User: The target is the cupin type-2 domain-containing protein from Exidia glandulosa HHB12029.

Target sequence: MSSSAPPPPVRRIVTGHSEGKNGVPRAVVQQDSVIVPKAVLPSGAGSLFGTLWTLDSPTPDLSDKRDLASENYQPERVAPVDGSRFGFVDFPPNQISPLHRTVTLDYAVITQGSLVLHLNDGTTTRAETGDVIIQRGTMHAFENPSSTEWARMFYTAADAKPYVVKVRRALLDLSRSTPRQIQLEQQFLPPPKPSGSQTSDGKSA

Starting binder: MFFFIRIRIEIDDDDDDNDVDITITIDYDDFPDAPYNPDPFEWAAEFDKELDKFVDVDDDDPEEAKEELERLIDMIEEFKNGR

Computed backbone of the complex, before any changes:
Amino acid sequence: MSSSAPPPPVRRIVTGHSEGKNGVPRAVVQQDSVIVPKAVLPSGAGSLFGTLWTLDSPTPDLSDKRDLASENYQPERVAPVDGSRFGFVDFPPNQISPLHRTVTLDYAVITQGSLVLHLNDGTTTRAETGDVIIQRGTMHAFENPSSTEWARMFYTAADAKPYVVKVRRALLDLSRSTPRQIQLEQQFLPPPKPSGSQTSDGKSA
Amino acid sequence: MFFFIRIRIEIDDDDDDNDVDITITIDYDDFPDAPYNPDPFEWAAEFDKELDKFVDVDDDDPEEAKEELERLIDMIEEFKNGR
Repeated sequence: MSSSAPPPPVRRIVTGHSEGKNGVPRAVVQQDSVIVPKAVLPSGAGSLFGTLWTLDSPTPDLSDKRDLASENYQPERVAPVDGSRFGFVDFPPNQISPLHRTVTLDYAVITQGSLVLHLNDGTTTRAETGDVIIQRGTMHAFENPSSTEWARMFYTAADAKPYVVKVRRALLDLSRSTPRQIQLEQQFLPPPKPSGSQTSDGKSA
Repeated sequence: MFFFIRIRIEIDDDDDDNDVDITITIDYDDFPDAPYNPDPFEWAAEFDKELDKFVDVDDDDPEEAKEELERLIDMIEEFKNGR
């Protein structure tokens, strides 16, 4: 039984190409750093999230020198529009998320601890370290069932086309007053950070 | 944004063959950390359950299909008009 401490930060090794002899590109390690995951809530409660790589298109250009993860590209989205995000989540003991959906295709692997995957119909599936989860835009929640140990999951989420359900029904007699075009678009943002949180001397922790 | 939902329902009952085509399009991006406000997440989960009920209605039960479709529409209208 390990301690209740969070898992260690993740080492991120990034390779690429740089100018070699006679102008011929050569393979190099471009970054070798540590990613410390962070809580999304200002209180510091809840799961910790770390971003490892971010794409803004489904077909990356390897001559592109940007590191969109370091630039914090589209941080409000699980997957950038037309892109993808590779990251990890650390689940504290007893953590359970609300049921939620992203219209993304996700690849996930459990690397520490165990998680219970809940679907909207109440079914559950327990996943252990080394197990893989592929999520095809389903309403779900993850639970860390341990009261003492953290869990860790790595994931890639790729933005998907809107999910379309087509239904044909015979003899459906709708009232003339029933709308034939119905639309909902809604978003909720996190609470704003308190004003005046800037450091007075320009130095911060 | 920590919760984003877009839903569109399109109903085509204009042709003469007595068939109704319903298209429901869903585009969600709901970021799942501990809820700042659980009510939108609970609404979305409930809508998803009602959508499943509508899809599962027997092909030869048009009255139940009508009731479930109208329930989906009512859920959207109630959400738009406040909680």

All structures and shifts in binding here come from prediction, not experiment.

What do the binder edits F4E, I5P and E70Q do?

Model: They bring a large predicted loss, and the variant cannot be placed reliably. Binder F4 originally rests on target E185, while I5 contacts target L184 and pairs its backbone with Q186. Proline lacks an amide hydrogen, so it may disrupt that strand pairing, though its effect is not isolated.

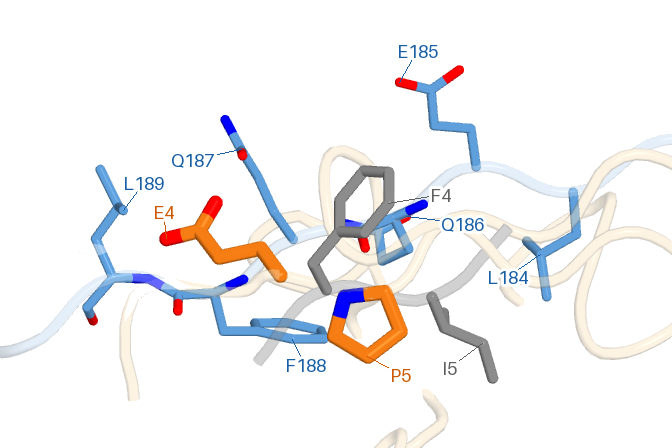
I5P and F4E overlaid on the earlier pose near target L184, E185 and Q186, with old side chains gray, new ones orange and target residues blue. In every panel, a dashed line is a polar contact in that particular model; the text follows the consensus of the predictions, so the two can differ.

User: What about N18G, F31D and Y36D?

Model: This variant ranks far worse than the start, with no dependable binding geometry. Beforehand, the binder's N18 makes a backbone bond to target L171, F31 covers target V40 and F49, and Y36 meets target L41 and nearby prolines. Putting charges in place of both loop aromatics may sacrifice too much nonpolar contact.

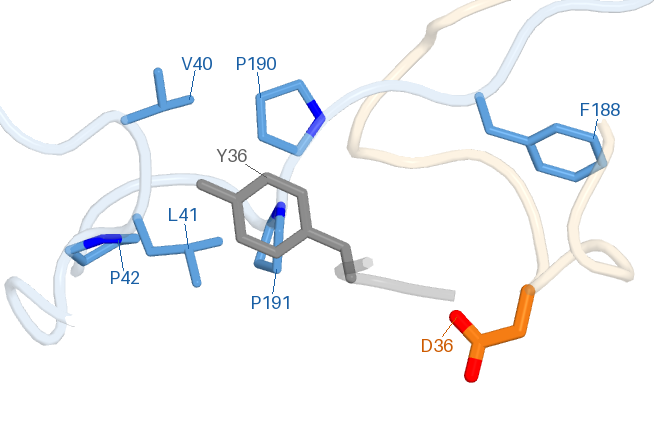
Y36D overlaid on the earlier pose near target L41, P42, P190 and P191.

User: And D19L, I26L and Y36E?

Model: Predicted binding is sharply reduced, leaving the new contacts uncertain. Leucine cannot keep the salt bridge from binder D19, on the second strand, to target R168, which may contribute. The other edits alter side chains lying against target Y163 and L41.

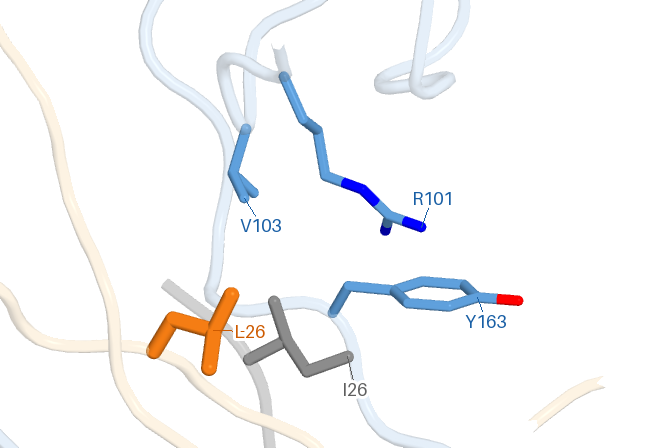
I26L overlaid on the earlier pose beside target Y163.

User: How do V20A, D30V and Y36D fare?

Model: The modelled interface improves, making this the running best. Binder A20 keeps valine's backbone bond to target R169 and its contact with L172. In the binder's loop, V30 retains the backbone bond to target R101 but leaves H100, and D36 has no consistent partner. Binder K66 gains contact with target L174, but these shifts do not readily explain the gain. The tyrosine at 36 is evidently dispensable in this combination.

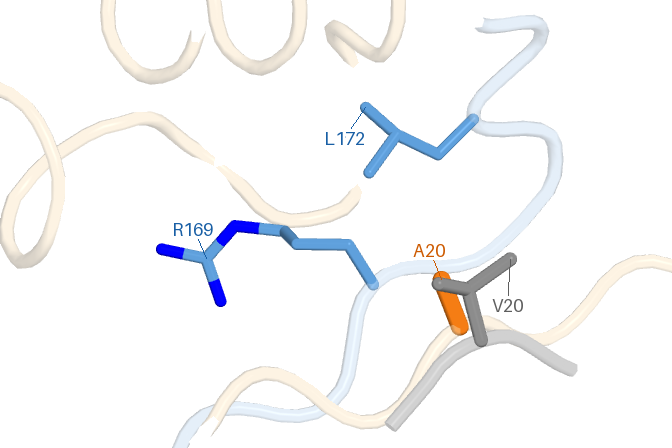
V20A beside target R169 and L172.

User: What happens on adding Y28V, W43F and D59P?

Model: The result is a much poorer predicted binder, whose position is unresolved. In the running best, Y28 lies against target R101 and M139, W43 meets target L184, and D59 pairs with target R169. Shrinking the aromatics while removing the acid plausibly costs both packing and charge attraction.

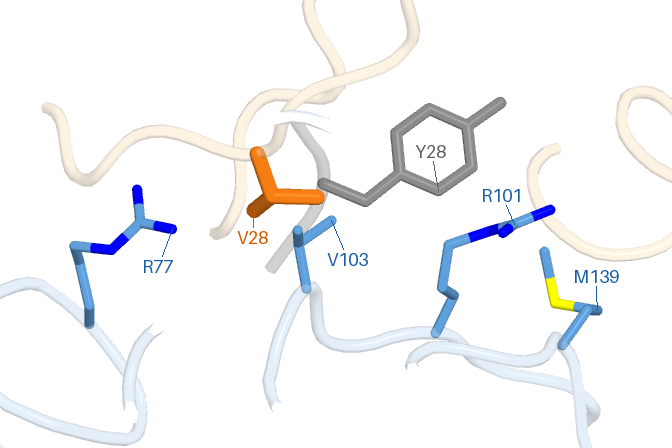
Y28V overlaid on the earlier pose near target R101, V103 and M139.

User: What about D27L, V30I and K49L?

Model: They rank far worse, and no trustworthy arrangement emerges. Leucine removes the charge that binder D27 offers target R77, one possible cause. Binder V30 bonds to target R101 through its backbone and K49 only grazes target N120, so their part is unclear.

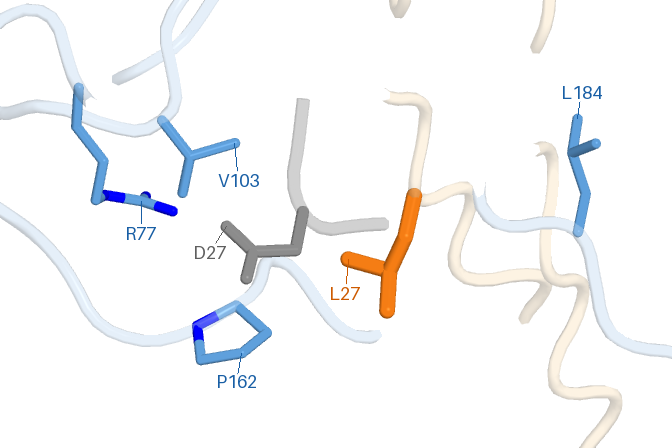
D27L overlaid on the earlier pose near target R77 and P162.

User: And I9F, I26V and I76F?

Model: The predicted loss is large. Both new phenylalanines still meet target I182, F76 also reaches target Q183, and V26 stays on target Y163. Elsewhere, binder P40 and W43 lose target F188 and L184, respectively. The bulkier rings may displace the first helix, though the edited positions' own contacts show no clear defect.

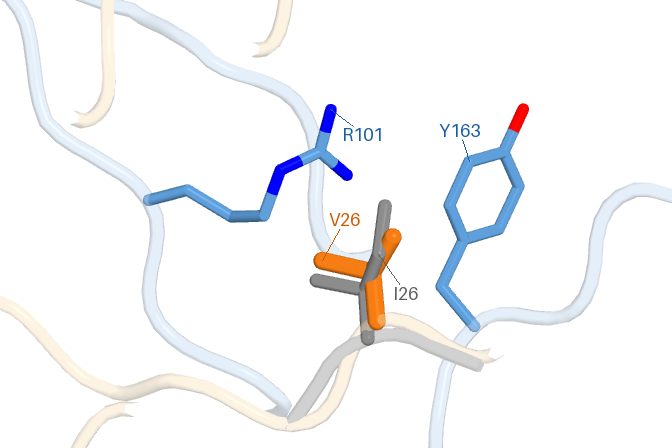
I26V beside target R101 and Y163.

User: What do D19N, D21S and F79E do?

Model: The modelled interface deteriorates severely, with no reliable fit. Binder D19 and D21 form salt bridges to target R168, which neutral replacements cannot do. F79E also puts a charge where the second helix meets target L184 and Q186. Either change could be costly.

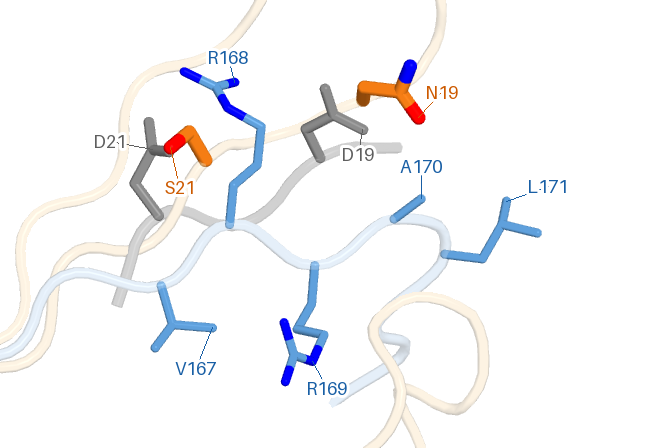
D19N and D21S overlaid on the earlier pose near target R168.

User: How about I7D, D29Y and I73F?

Model: This variant ranks far below the running best, and its placement is uncertain. Before the edits, binder I7 pairs with the backbone of target L184, D29 sits by target R77, V78 and T102, and I73 touches target I182. An acid in nonpolar surroundings, or rings replacing smaller side chains, may spoil the fit.

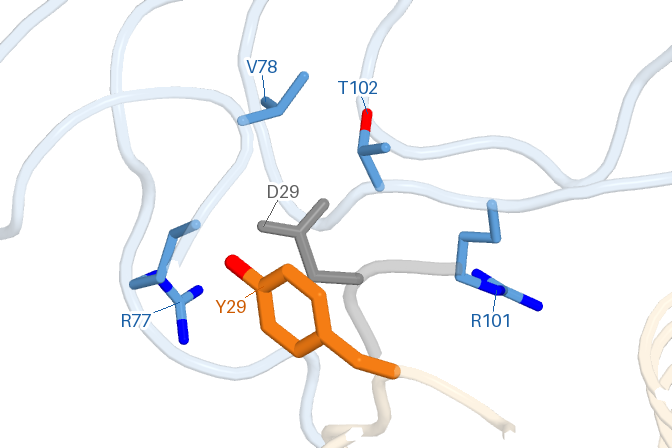
D29Y overlaid on the earlier pose near target R77, V78 and T102.

User: And F3V, T23Q and D27Y?

Model: Predicted binding is reduced. Binder V3 keeps its contacts with target F188, and Q23 reaches target V164 as well as K166. Binder Y27 stays on target P162 but gives up the salt bridge to R77. Binder D29 takes over that pairing, so lost charge attraction is at most a partial explanation.

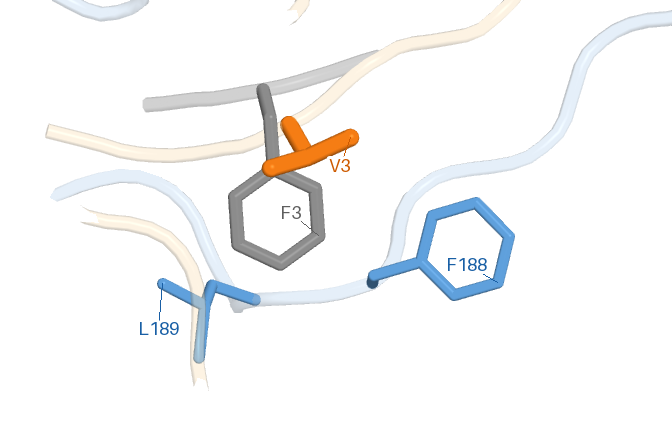
F3V beside target F188 and L189.

User: What comes of I26V, D27E and P32A?

Model: They make a poorer predicted binder. Its V26 keeps the backbone bond to target Y163 without the packing, E27 loses the salt bridge to target R77 despite remaining acidic, and A32 leaves target H100. The backbone bond from binder V30 to target R101 also disappears, suggesting that proline may help shape this loop.

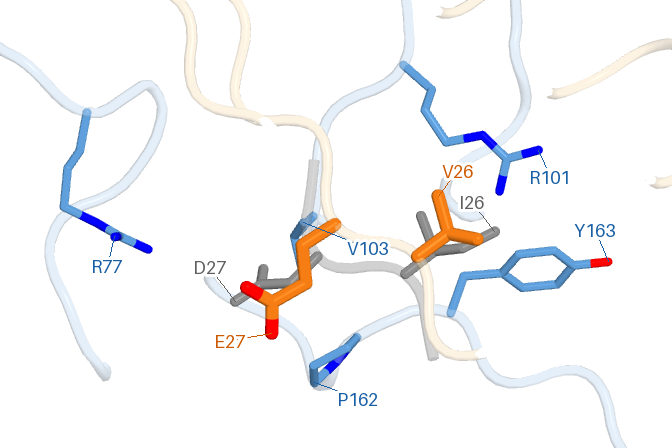
D27E and I26V near target R77, P162 and Y163.

User: What about F2L, K49E and F54N?

Model: A large predicted loss follows, without a credible docked structure. Binder F2 normally lies against target E76, R77 and L189, and F54 in the first helix covers target V167. Smaller or more polar replacements probably cover these surfaces less well, although the charge reversal at 49 could also matter.

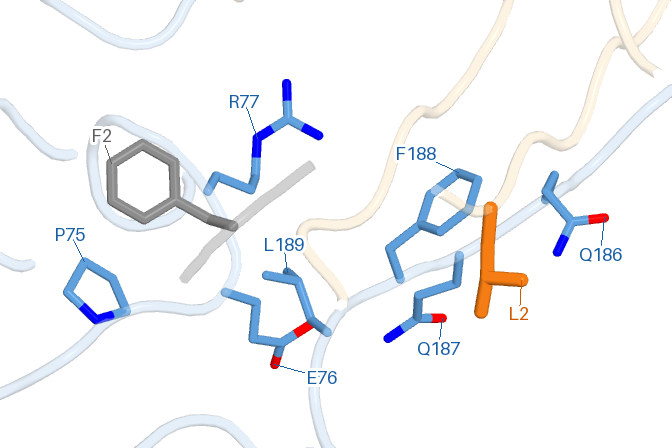
F2L overlaid on the earlier pose near target E76, R77 and L189.

User: And F2E, I26M and K80F?

Model: These rank far worse, and the new contacts cannot be trusted. The binder swaps a ring for an acid beside target E76, changes shape against target Y163, and loses the lysine that hydrogen-bonds to the backbone of target Q183. Charge repulsion and the missing donor are plausible causes.

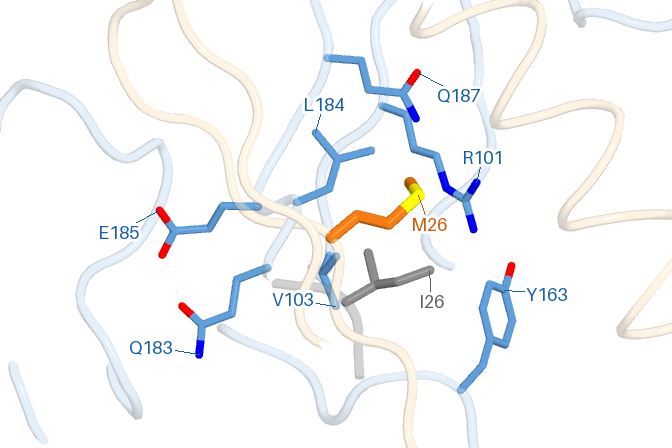
I26M with target R101, V103 and Y163.

User: How do F3S, I5L and D33A compare?

Model: Predicted binding is essentially unchanged, so the running best stays. Binder S3 keeps the backbone bond to target F188 but loses the packing, while L5 now reaches that ring, perhaps compensating. Binder A33 leaves target F49, and the second helix gains contacts with target L171 and L172.

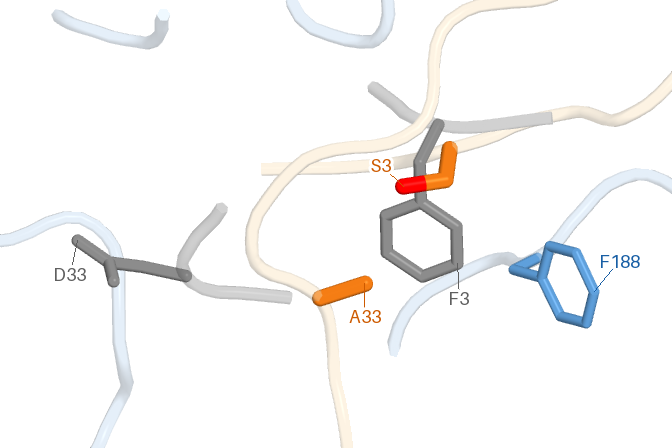
D33A and F3S with target F188, the old binder overlaid on the new pose.

User: What do V30L, P35T and F79Y do?

Model: They give a predicted gain and are carried into the running best. Binder L30 keeps the backbone bond to target R101, T35 just brushes target L41, and Y79 stays against target L184 and Q186. Elsewhere, binder I5, R6 and I7 gain packing with target F188, E185 and L184, respectively, while I26 loses its packing against target Y163. A better-seated first strand may be responsible, but no single edit can take the credit.

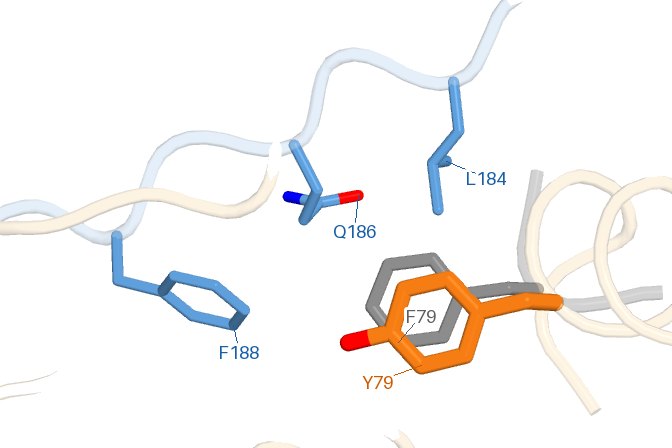
F79Y near target L184, Q186 and F188.

User: What about R6E, F41I and L69M?

Model: The modelled interface deteriorates. Binder R6 forms a salt bridge with target E185, whereas E6 sets like charges together, a likely penalty. Binder I41 retains contact with target P98 and H100, but M69 loses target L171 and only skims L174, which may also count.

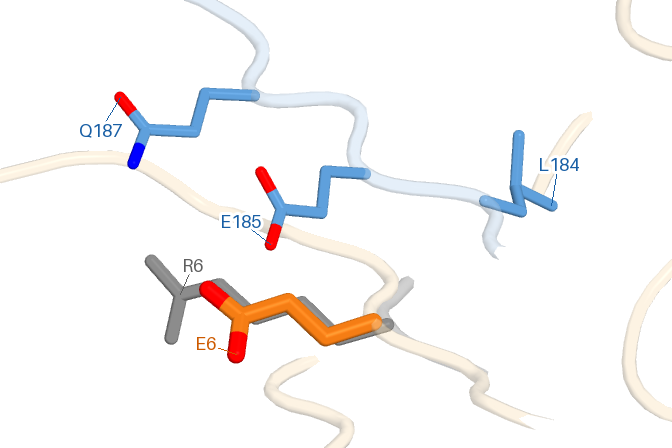
R6E beside target E185.

User: And L30R, K49E and K66I?

Model: Predicted binding falls steeply. Binder R30 loses the backbone bond to target R101, and E49 leaves target N120. Binder I66 still packs against the target loop but cannot supply lysine's hydrogen bonds to the backbone of L172 and D173. The combined loss of anchors probably matters.

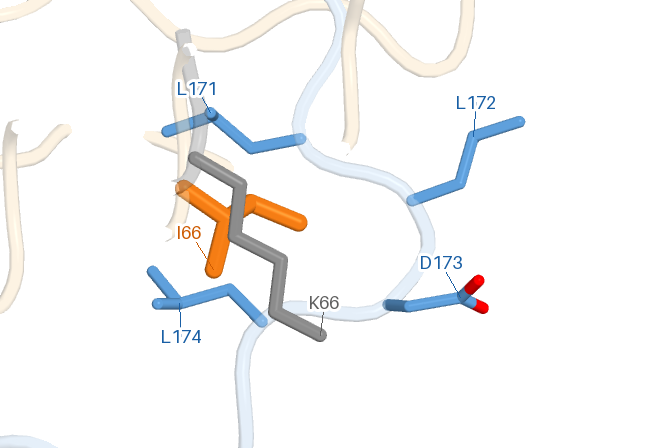
K66I beside target L171, L172, D173 and L174.

User: Which design ranks best overall?

Model: The one carrying V20A, D30L, P35T, Y36D and F79Y relative to the start. It ranks far better than the starting binder and has a confidently predicted interface.

Its sequence: MFFFIRIRIEIDDDDDDNDADITITIDYDLFPDATDNPDPFEWAAEFDKELDKFVDVDDDDPEEAKEELERLIDMIEEYKNGR

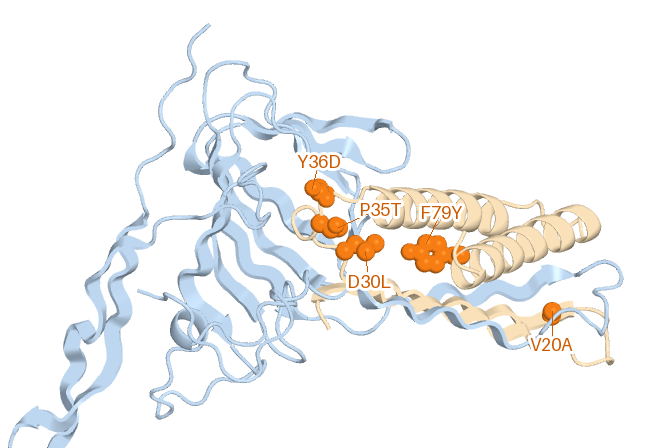
The whole final complex, with the target pale blue, the binder pale orange and side chains that differ from the start as orange spheres.

User: What does this target want from a binder?

Model: The predictions favor backbone pairing, with the binder's first strand running along target R180 to F188 and its second along target Y163 to R169. Nonpolar side chains support this: binder I9, I73 and I76 meet target I182, while binder I5, I7, W43 and Y79 surround target L184. Binder Y28 and L30 add backbone bonds to target V103 and R101, and the rings of binder F31 and F54 cover target F49 and V167.

They also favor complementary polar groups: acids at binder 17, 19 and 21 for target R168, and at 13, 48 and 59 for target R180, R101 and R169. Binder R6 suits target E185, and lysines at 66 and 80 donate hydrogen bonds to the target backbone. Binder positions 20 and 36 can accept smaller residues.

Because the edits come in groups, the cautions are tentative. The predictions favor keeping proline and buried charge out of the first strand, avoiding extra bulk around target I182, retaining binder I26 and D27, and preserving the charges that face target R168 and E185.